# Designing a minibinder for a DUF370 domain-containing protein

Bacterial DUF370 domain-containing target: MMYIDLEVKTALIVHGFDENNQEIVERVQETDYVRKLISIDRIQSISKQYLLVTSSHGRMMYWEYNCSIDELKQLLHRNSLMIN

Starting binder: NMTEEDKILKAYLEIRMKILDKKIAKLKKILKVLKKAGDKENFRKILRIAYKYENQYDDKEAIVNLLQ

A model of the two together, with the target as the first chain:
């Protein structure tokens, strides 16, 4: 079981797609980072700005993360061996 | 290797997760009705409640999986 420990805040919630196949998003824009255990299996994509994750109940969210993408890549590599 | 305290915590969290799962299912039914009715304001309000319960579920699930 692979989890990473990362400070995140929810930026956008995806409600679905409209008639033109565009994401219907709601901006939550939480103000404070919170530390979470995030299942690597639920990370759908990473960019410099966002981590796209799927909840256990199918909800897609864009999270901001509190490190650089290079630091995130190192964290993913390291924590595949050390889960706490 | 689980301690007795870890077994008790796991069982408790699993009960809380089942309760959250039922609440989320009810909210998803309400969201379908609100979307069909075009009630954008209440749809957003109910979605935020569901999102918070889903996050609580996921936080508890992570602990349960790490206790195993």
């Amino acid at each position: 079981m692979m989890y990473i420990d990362l400070e995140v805040k929810t930026a956008l919630i995806v409600h679905g797609f409209d008639e033109n196949n565009q994401e219907i998003v709601e901006r939550v824009q939480e103000t404070d980072y919170v530390r979470k255990l995030i299942s690597i299996d639920r990370i759908q994509s990473i960019s410099k700005q966002y981590l796209l994750v799927t909840s256990s109940h199918g909800r897609m969210m864009y999270w901001e993360y509190n490190c650089s993408i290079d630091e995130l890549k190192q964290l993913l590599h390291r924590n595949s061996l050390m889960i706490n | 290797n689980m301690t007795e305290e870890d077994k008790i915590l796991k069982a408790y969290l699993e009960i809380r997760m089942k309760i959250l799962d039922k609440k989320i299912a009810k909210l998803k039914k309400i969201l379908k009705v609100l979307k069909k009715a075009g009630d954008k304001e209440n749809f957003r309000k109910i979605l935020r409640i569901a999102y918070k319960y889903e996050n609580q579920y996921d936080d508890k699930e992570a602990i349960v999986n790490l206790l195993q």

Every structure and binding change here is a model's prediction for that variant, not a measurement.

## D21E/A62F

Does D21E/A62F improve the predicted fit to the target? No, it worsens sharply, with no reliable pose. D21 in binder helix 1 had hydrogen-bonded to target H57, and A62 in helix 2 lay against target Y3 and L37, where phenylalanine may be too bulky. The starting binder remains the working design.

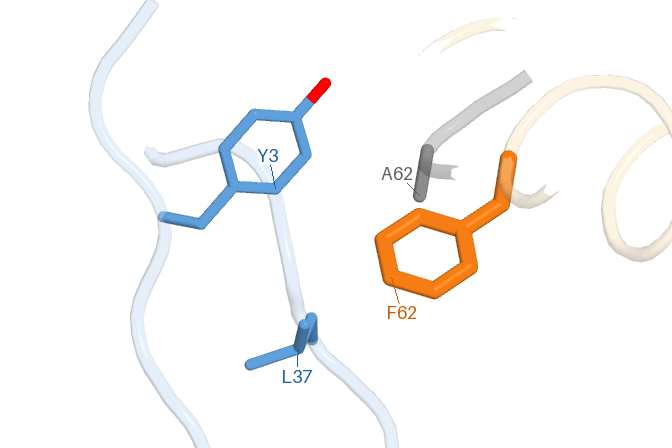
A62F near target Y3 and L37, with the old side chain gray, the new one orange and target residues blue. Only one of the repeated predictions is pictured each time, with dashes for its possible hydrogen bonds; some don't hold up in repeat predictions, and the text doesn't count them.

## Y51L/Y57L

Is Y51L/Y57L predicted to be affinity-enhancing, affinity-reducing or neutral? Strongly affinity-reducing, and the model cannot place it confidently. These helix 2 tyrosines had covered target T10, I13 and M61 (Y51) and S56 and H57 (Y57). Leucine offers less surface and cannot make Y51's hydrogen bond to target E30.

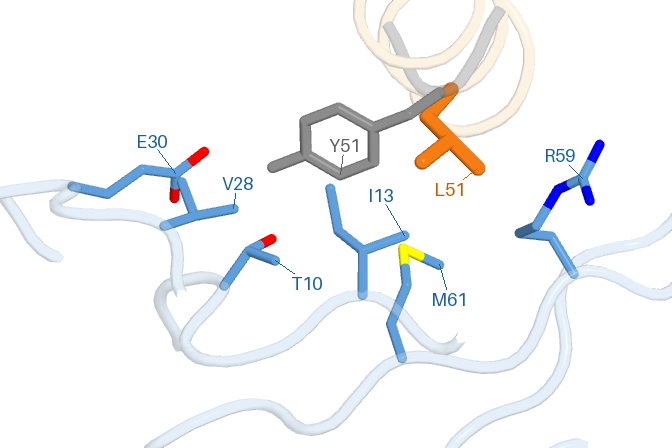
Y51L among target T10, I13, E30 and M61.

## R48Y/A62G

True or false: R48Y/A62G costs predicted binding. True. In helix 2, Y48 gives up arginine's salt bridge to target E26 and hydrogen bond to the R27 backbone, only grazing V28. G62 lacks the methyl that met target Y3 and L37, and may loosen the helix.

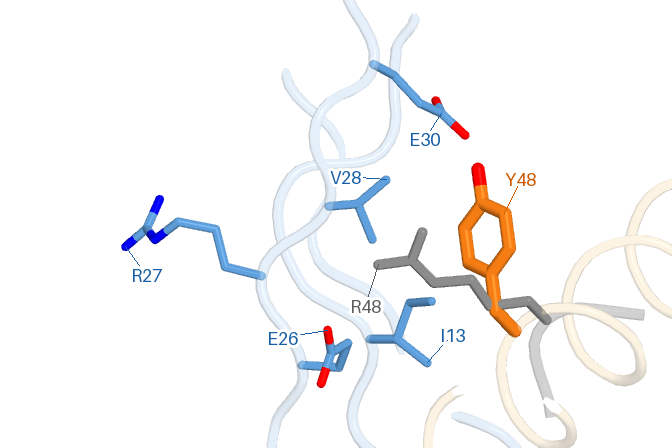
R48Y near target E26, R27 and V28.

## E54P/L66D

Does E54P/L66D improve or worsen modelled binding? It worsens it greatly, leaving no dependable pose. E54 had hydrogen-bonded to target S55, rested on H57 and paired with R59. Proline removes that charge and probably distorts helix 2, while D66 puts a charge where leucine touched target Y3.

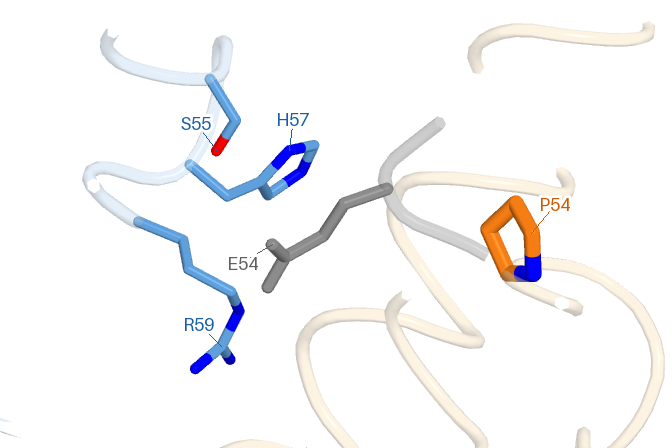
E54P, laid onto the earlier pose, beside target S55, H57 and R59.

## D58N/N65F

Does D58N/N65F improve predicted complementarity? No, it declines steeply and the pose becomes uncertain. D58 in helix 2 had bonded to target S56 and R42, and neutral asparagine cannot keep the R42 salt bridge. Phenylalanine likewise cannot make N65's hydrogen bond to target Y3.

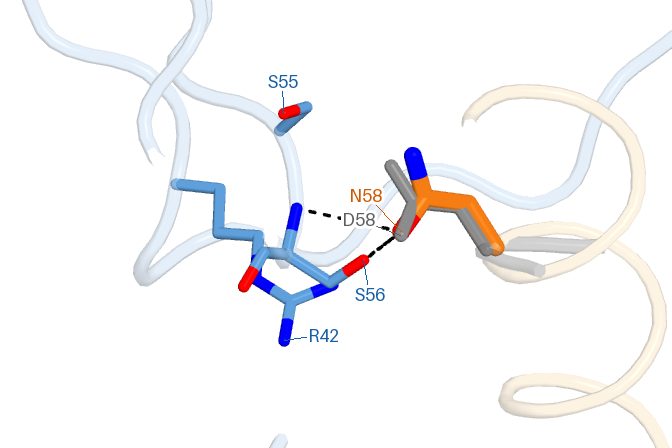
D58N beside target R42, S55 and S56.

## L47V/N65D

How would you classify the predicted effect of L47V/N65D on affinity? Affinity-enhancing, making this the working design. V47 still meets target strand residues I13 and H15, though here not R59. D65 keeps the hydrogen bond to target Y3 but leaves M1. Binder R48 now reaches target V28, so the smaller valine may let helix 2 settle closer.

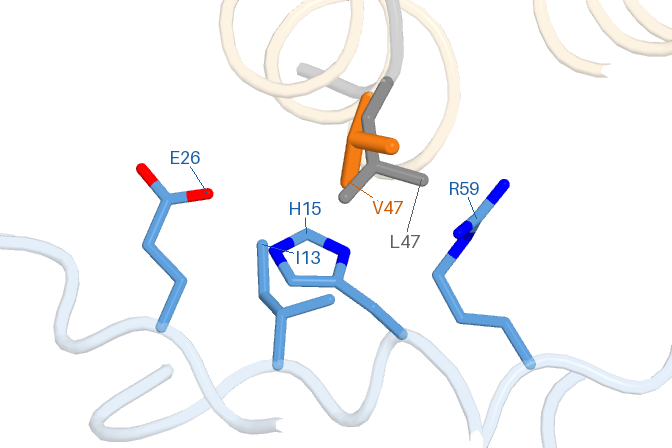
L47V near target I13, H15 and R59.

## E54D/D59E

True or false: E54D/D59E weakens modelled binding. True, by a wide margin. D54 still bonds to target S55 and R59, but binder D21, I24 and K28 all lose target H57, and E59 forfeits the salt bridge to target K36. With the charges unchanged, side-chain length seems to matter.

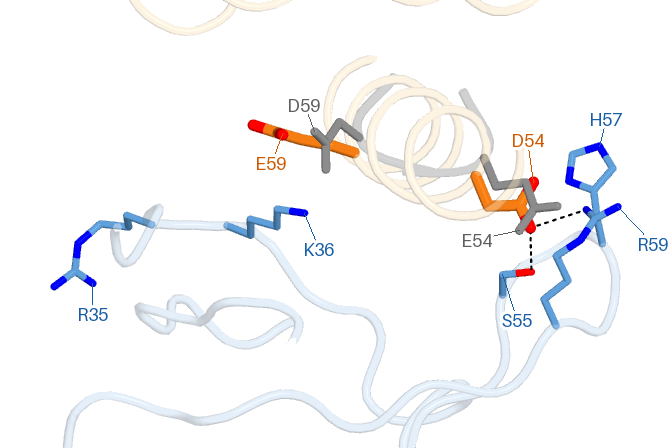
E54D/D59E with target K36, S55, H57 and R59.

## V47L/N55V

Is V47L/N55V expected to help or hurt binding? It hurts badly. The restored leucine touches target H15 but not I13, and binder Y51 loses its bond to target E30. Position 55, also in helix 2, is only a marginal contact before and after. The result fits a preference for valine at 47, though V55 may contribute.

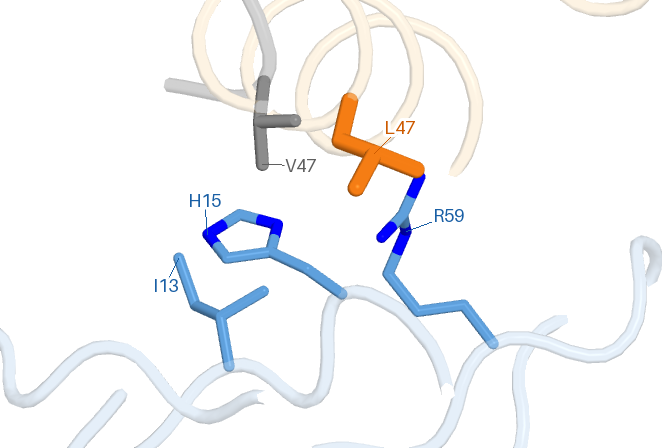
V47L near target I13, H15 and R59.

## L31E/F43Y

Does L31E/F43Y improve the predicted interface? Yes, and it becomes the working design. L31 in helix 1 hardly reached target R59, whereas glutamate forms a salt bridge with it. Y43 in helix 2 keeps a ring against target H15. The new charge pair is the likelier cause, although neither replacement is tested alone.

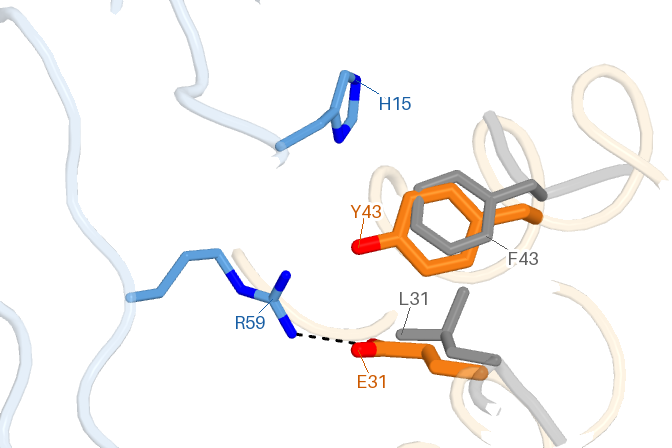
L31E/F43Y with target H15 and R59.

## E61K/A62D

Should E61K/A62D enhance, reduce or preserve predicted affinity? It reduces it. Reversing the charge at 61, late in helix 2, removes a salt bridge to target R42. D62 keeps target Y3 but loses L37, a poor partner for a carboxylate, and binder D65 slips off target Y3.

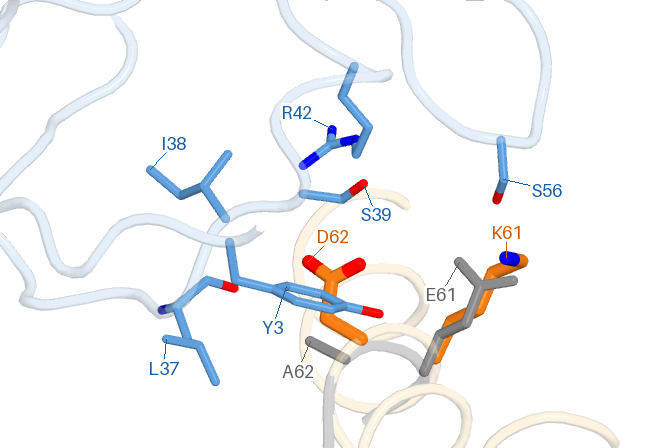
E61K/A62D near target Y3, L37, R42 and S56.

## Y51N/D59E

True or false: Y51N/D59E sacrifices some predicted binding. True. Small, polar N51 touches target I13 and R59 but gives up T10, E30 and M61, probably leaving the patch underfilled. E59 again fails to pair with target K36.

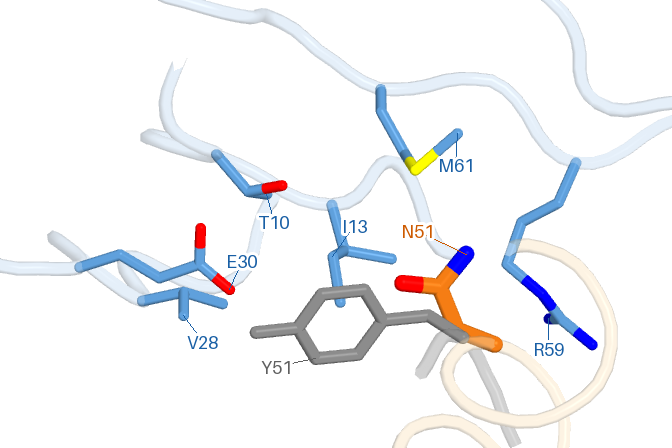
Y51N among target T10, I13, E30, R59 and M61.

## I15K/N55T

Does I15K/N55T strengthen or weaken computed binding? Neither; it looks neutral and is not kept. Position 15 in helix 1 makes no lasting target contact with either side chain. T55, like asparagine, merely brushes target K36 and M61, so little is at stake.

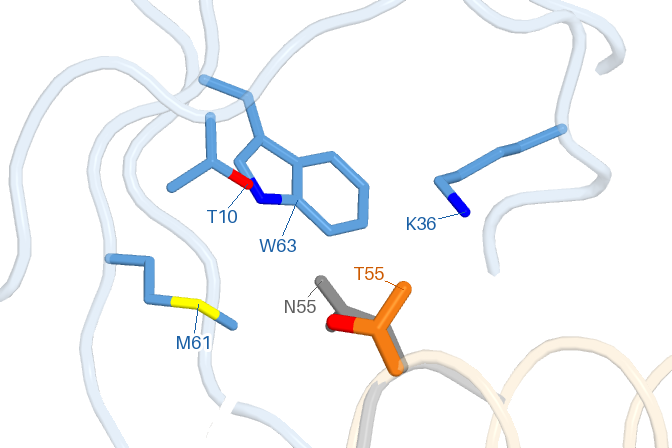
N55T near target T10, K36, M61 and W63.

## I24T/E54N

Does I24T/E54N give a better modelled fit? No, a far poorer one, without a trustworthy pose. Threonine shrinks the helix 1 side chain that leaned on target loop residue H57. N54 is too short and neutral to reproduce glutamate's pairing with target R59, which may also destabilize the interface.

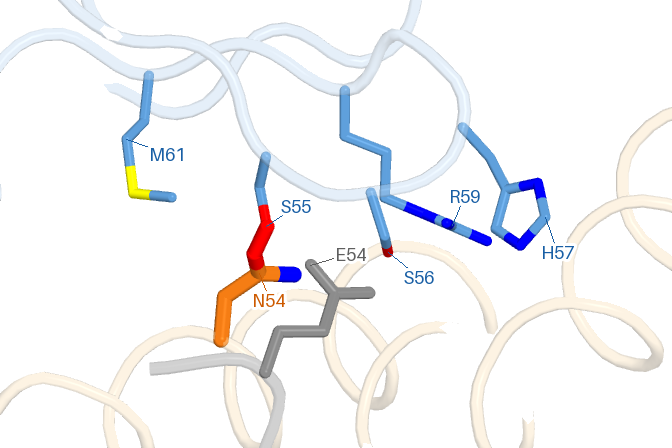
I24T/E54N's position 54 replacement, E54N, beside target S55, H57 and R59.

## K28S/D65N

Which class does the prediction give K28S/D65N: enhancing, reducing or neutral? Neutral, so the working design stands. S28 in helix 1 loses lysine's packing and backbone hydrogen bond at target H57, which appear dispensable. N65 holds target Y3 as aspartate does, hinting that L47V drove the earlier L47V/N65D gain.

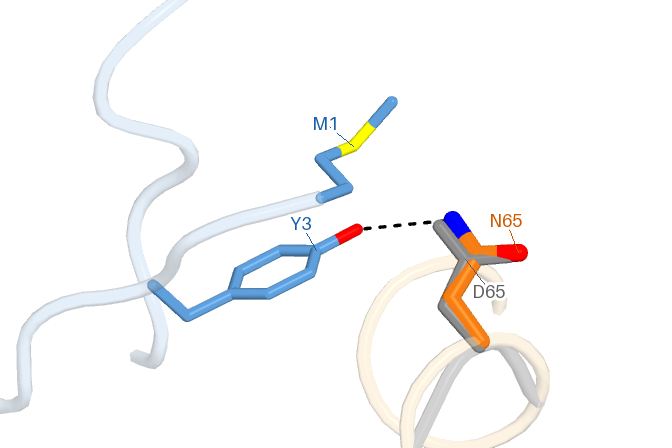
D65N near target M1 and Y3.

## Y51N/D59N

True or false: Y51N/D59N lowers predicted affinity. True. N51 again abandons target T10, E30 and M61, and uncharged N59 cannot form the salt bridge to target K36. Both Y51N variants lose the K36 pairing, so the tyrosine's share of the loss is unclear.

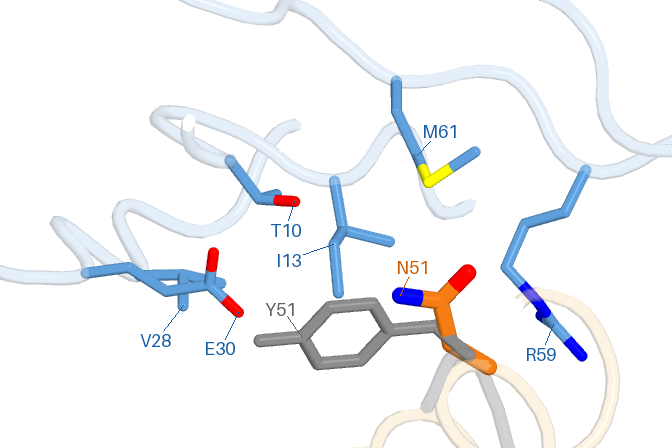
Y51N with target T10, I13, E30, R59 and M61.

## Y43L/A50Y

Is modelled binding better or worse with Y43L/A50Y? Much worse. L43 loses the contact with target H15. In helix 2, A50 had scarcely touched target R59, and Y50 now lies against it and hydrogen-bonds to it. Binder E54 stops packing on that arginine, however, suggesting that the added ring crowds the site.

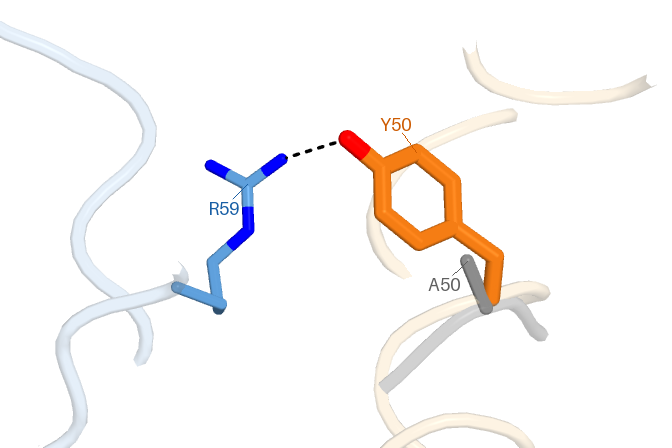
A50Y beside target R59.

## D21Y/E54T

Does D21Y/E54T complement the target better in the model? No, predicted binding falls sharply. Y21 rests on target H57 without aspartate's hydrogen bond. T54 still touches target R59 but loses the salt bridge, along with S55 and H57. Packing seems a poor substitute for these polar links.

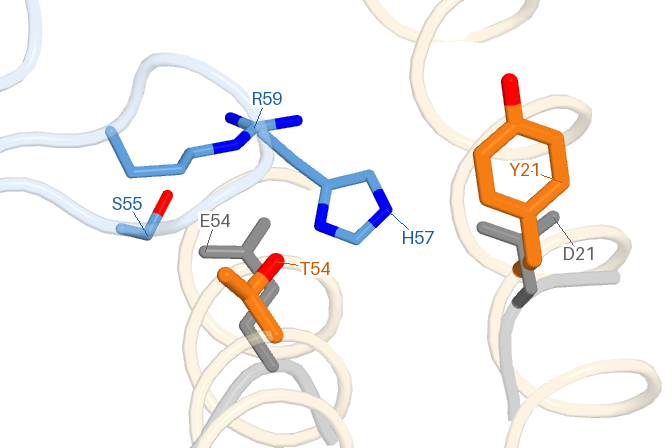
D21Y/E54T with target S55, H57 and R59.

## A50W/Y51M

Does the model class A50W/Y51M as affinity-enhancing, affinity-reducing or neutral? Markedly affinity-reducing. M51 retains target I13 and M61 but not T10 or the E30 hydrogen bond. W50 presses on target R59 while binder E54 loses its salt bridge there, again suggesting that bulk at 50 intrudes.

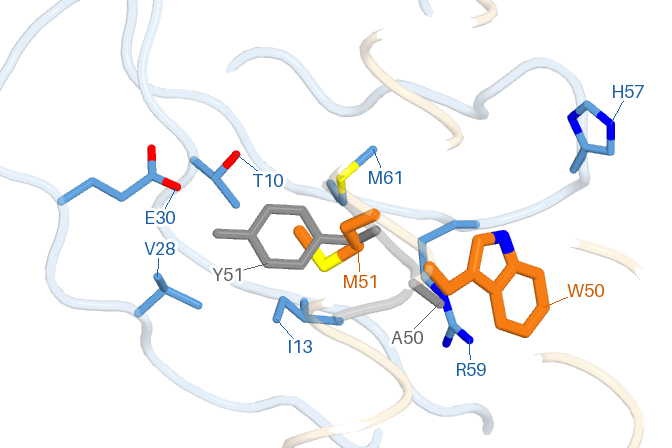
A50W/Y51M near target I13, E30, R59 and M61.

## K28R/E61P

True or false: K28R/E61P gives up predicted binding. True. R28 keeps the bond to the target H57 backbone but brings positive charge close to target R59. P61 loses the salt bridge to target R42 and may bend helix 2; binder D58 and D59 also lose their bonds to target S56 and K36.

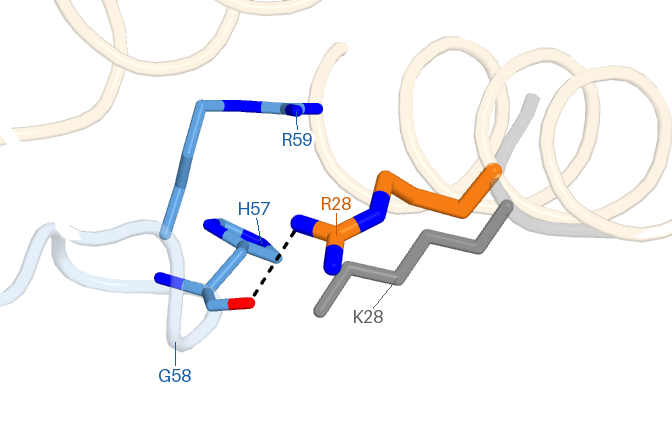
K28R beside target H57, G58 and R59.

## What the target wants

The best design carries L31E/F43Y/L47V/N65D. It has a confidently modelled interface and is predicted to bind far better than the start.

Final binder: NMTEEDKILKAYLEIRMKILDKKIAKLKKIEKVLKKAGDKENYRKIVRIAYKYENQYDDKEAIVDLLQ

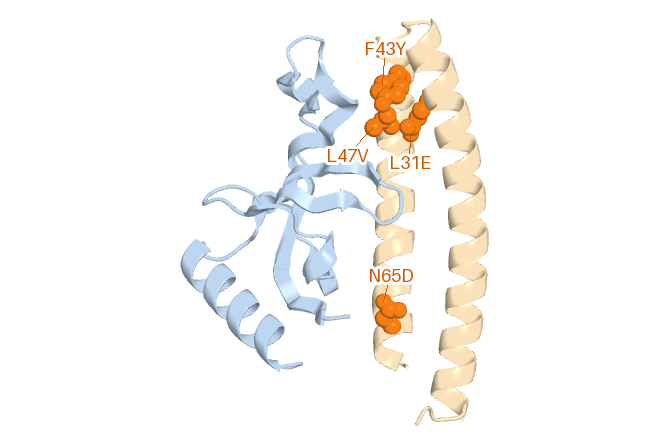
The final complex, with the target pale blue, the binder pale orange and changed side chains as orange spheres.

Because replacements come in pairs, single-position preferences are inferences. The predictions favor acids facing the target's basic residues: binder E31 and E54 at R59, D58 and E61 at R42, and D59 at K36. Length appears to count as well as charge at 54 and 59. Binder R48 supplies the opposite charge for target E26.

On the target's strands, the predictions favor Y51 spanning T10, I13 and M61 while bonding to E30, a compact V47 at I13 and H15, and an aromatic residue at 43. Target Y3 suits small A62, nonpolar L66 and aspartate or asparagine at 65. Binder D21, I24 and Y57 flank target H57.

The predictions disfavor bulk at 50 or 62, glycine or charge at 62, smaller side chains at 51, proline in helix 2, and positive charge near target R42 or R59.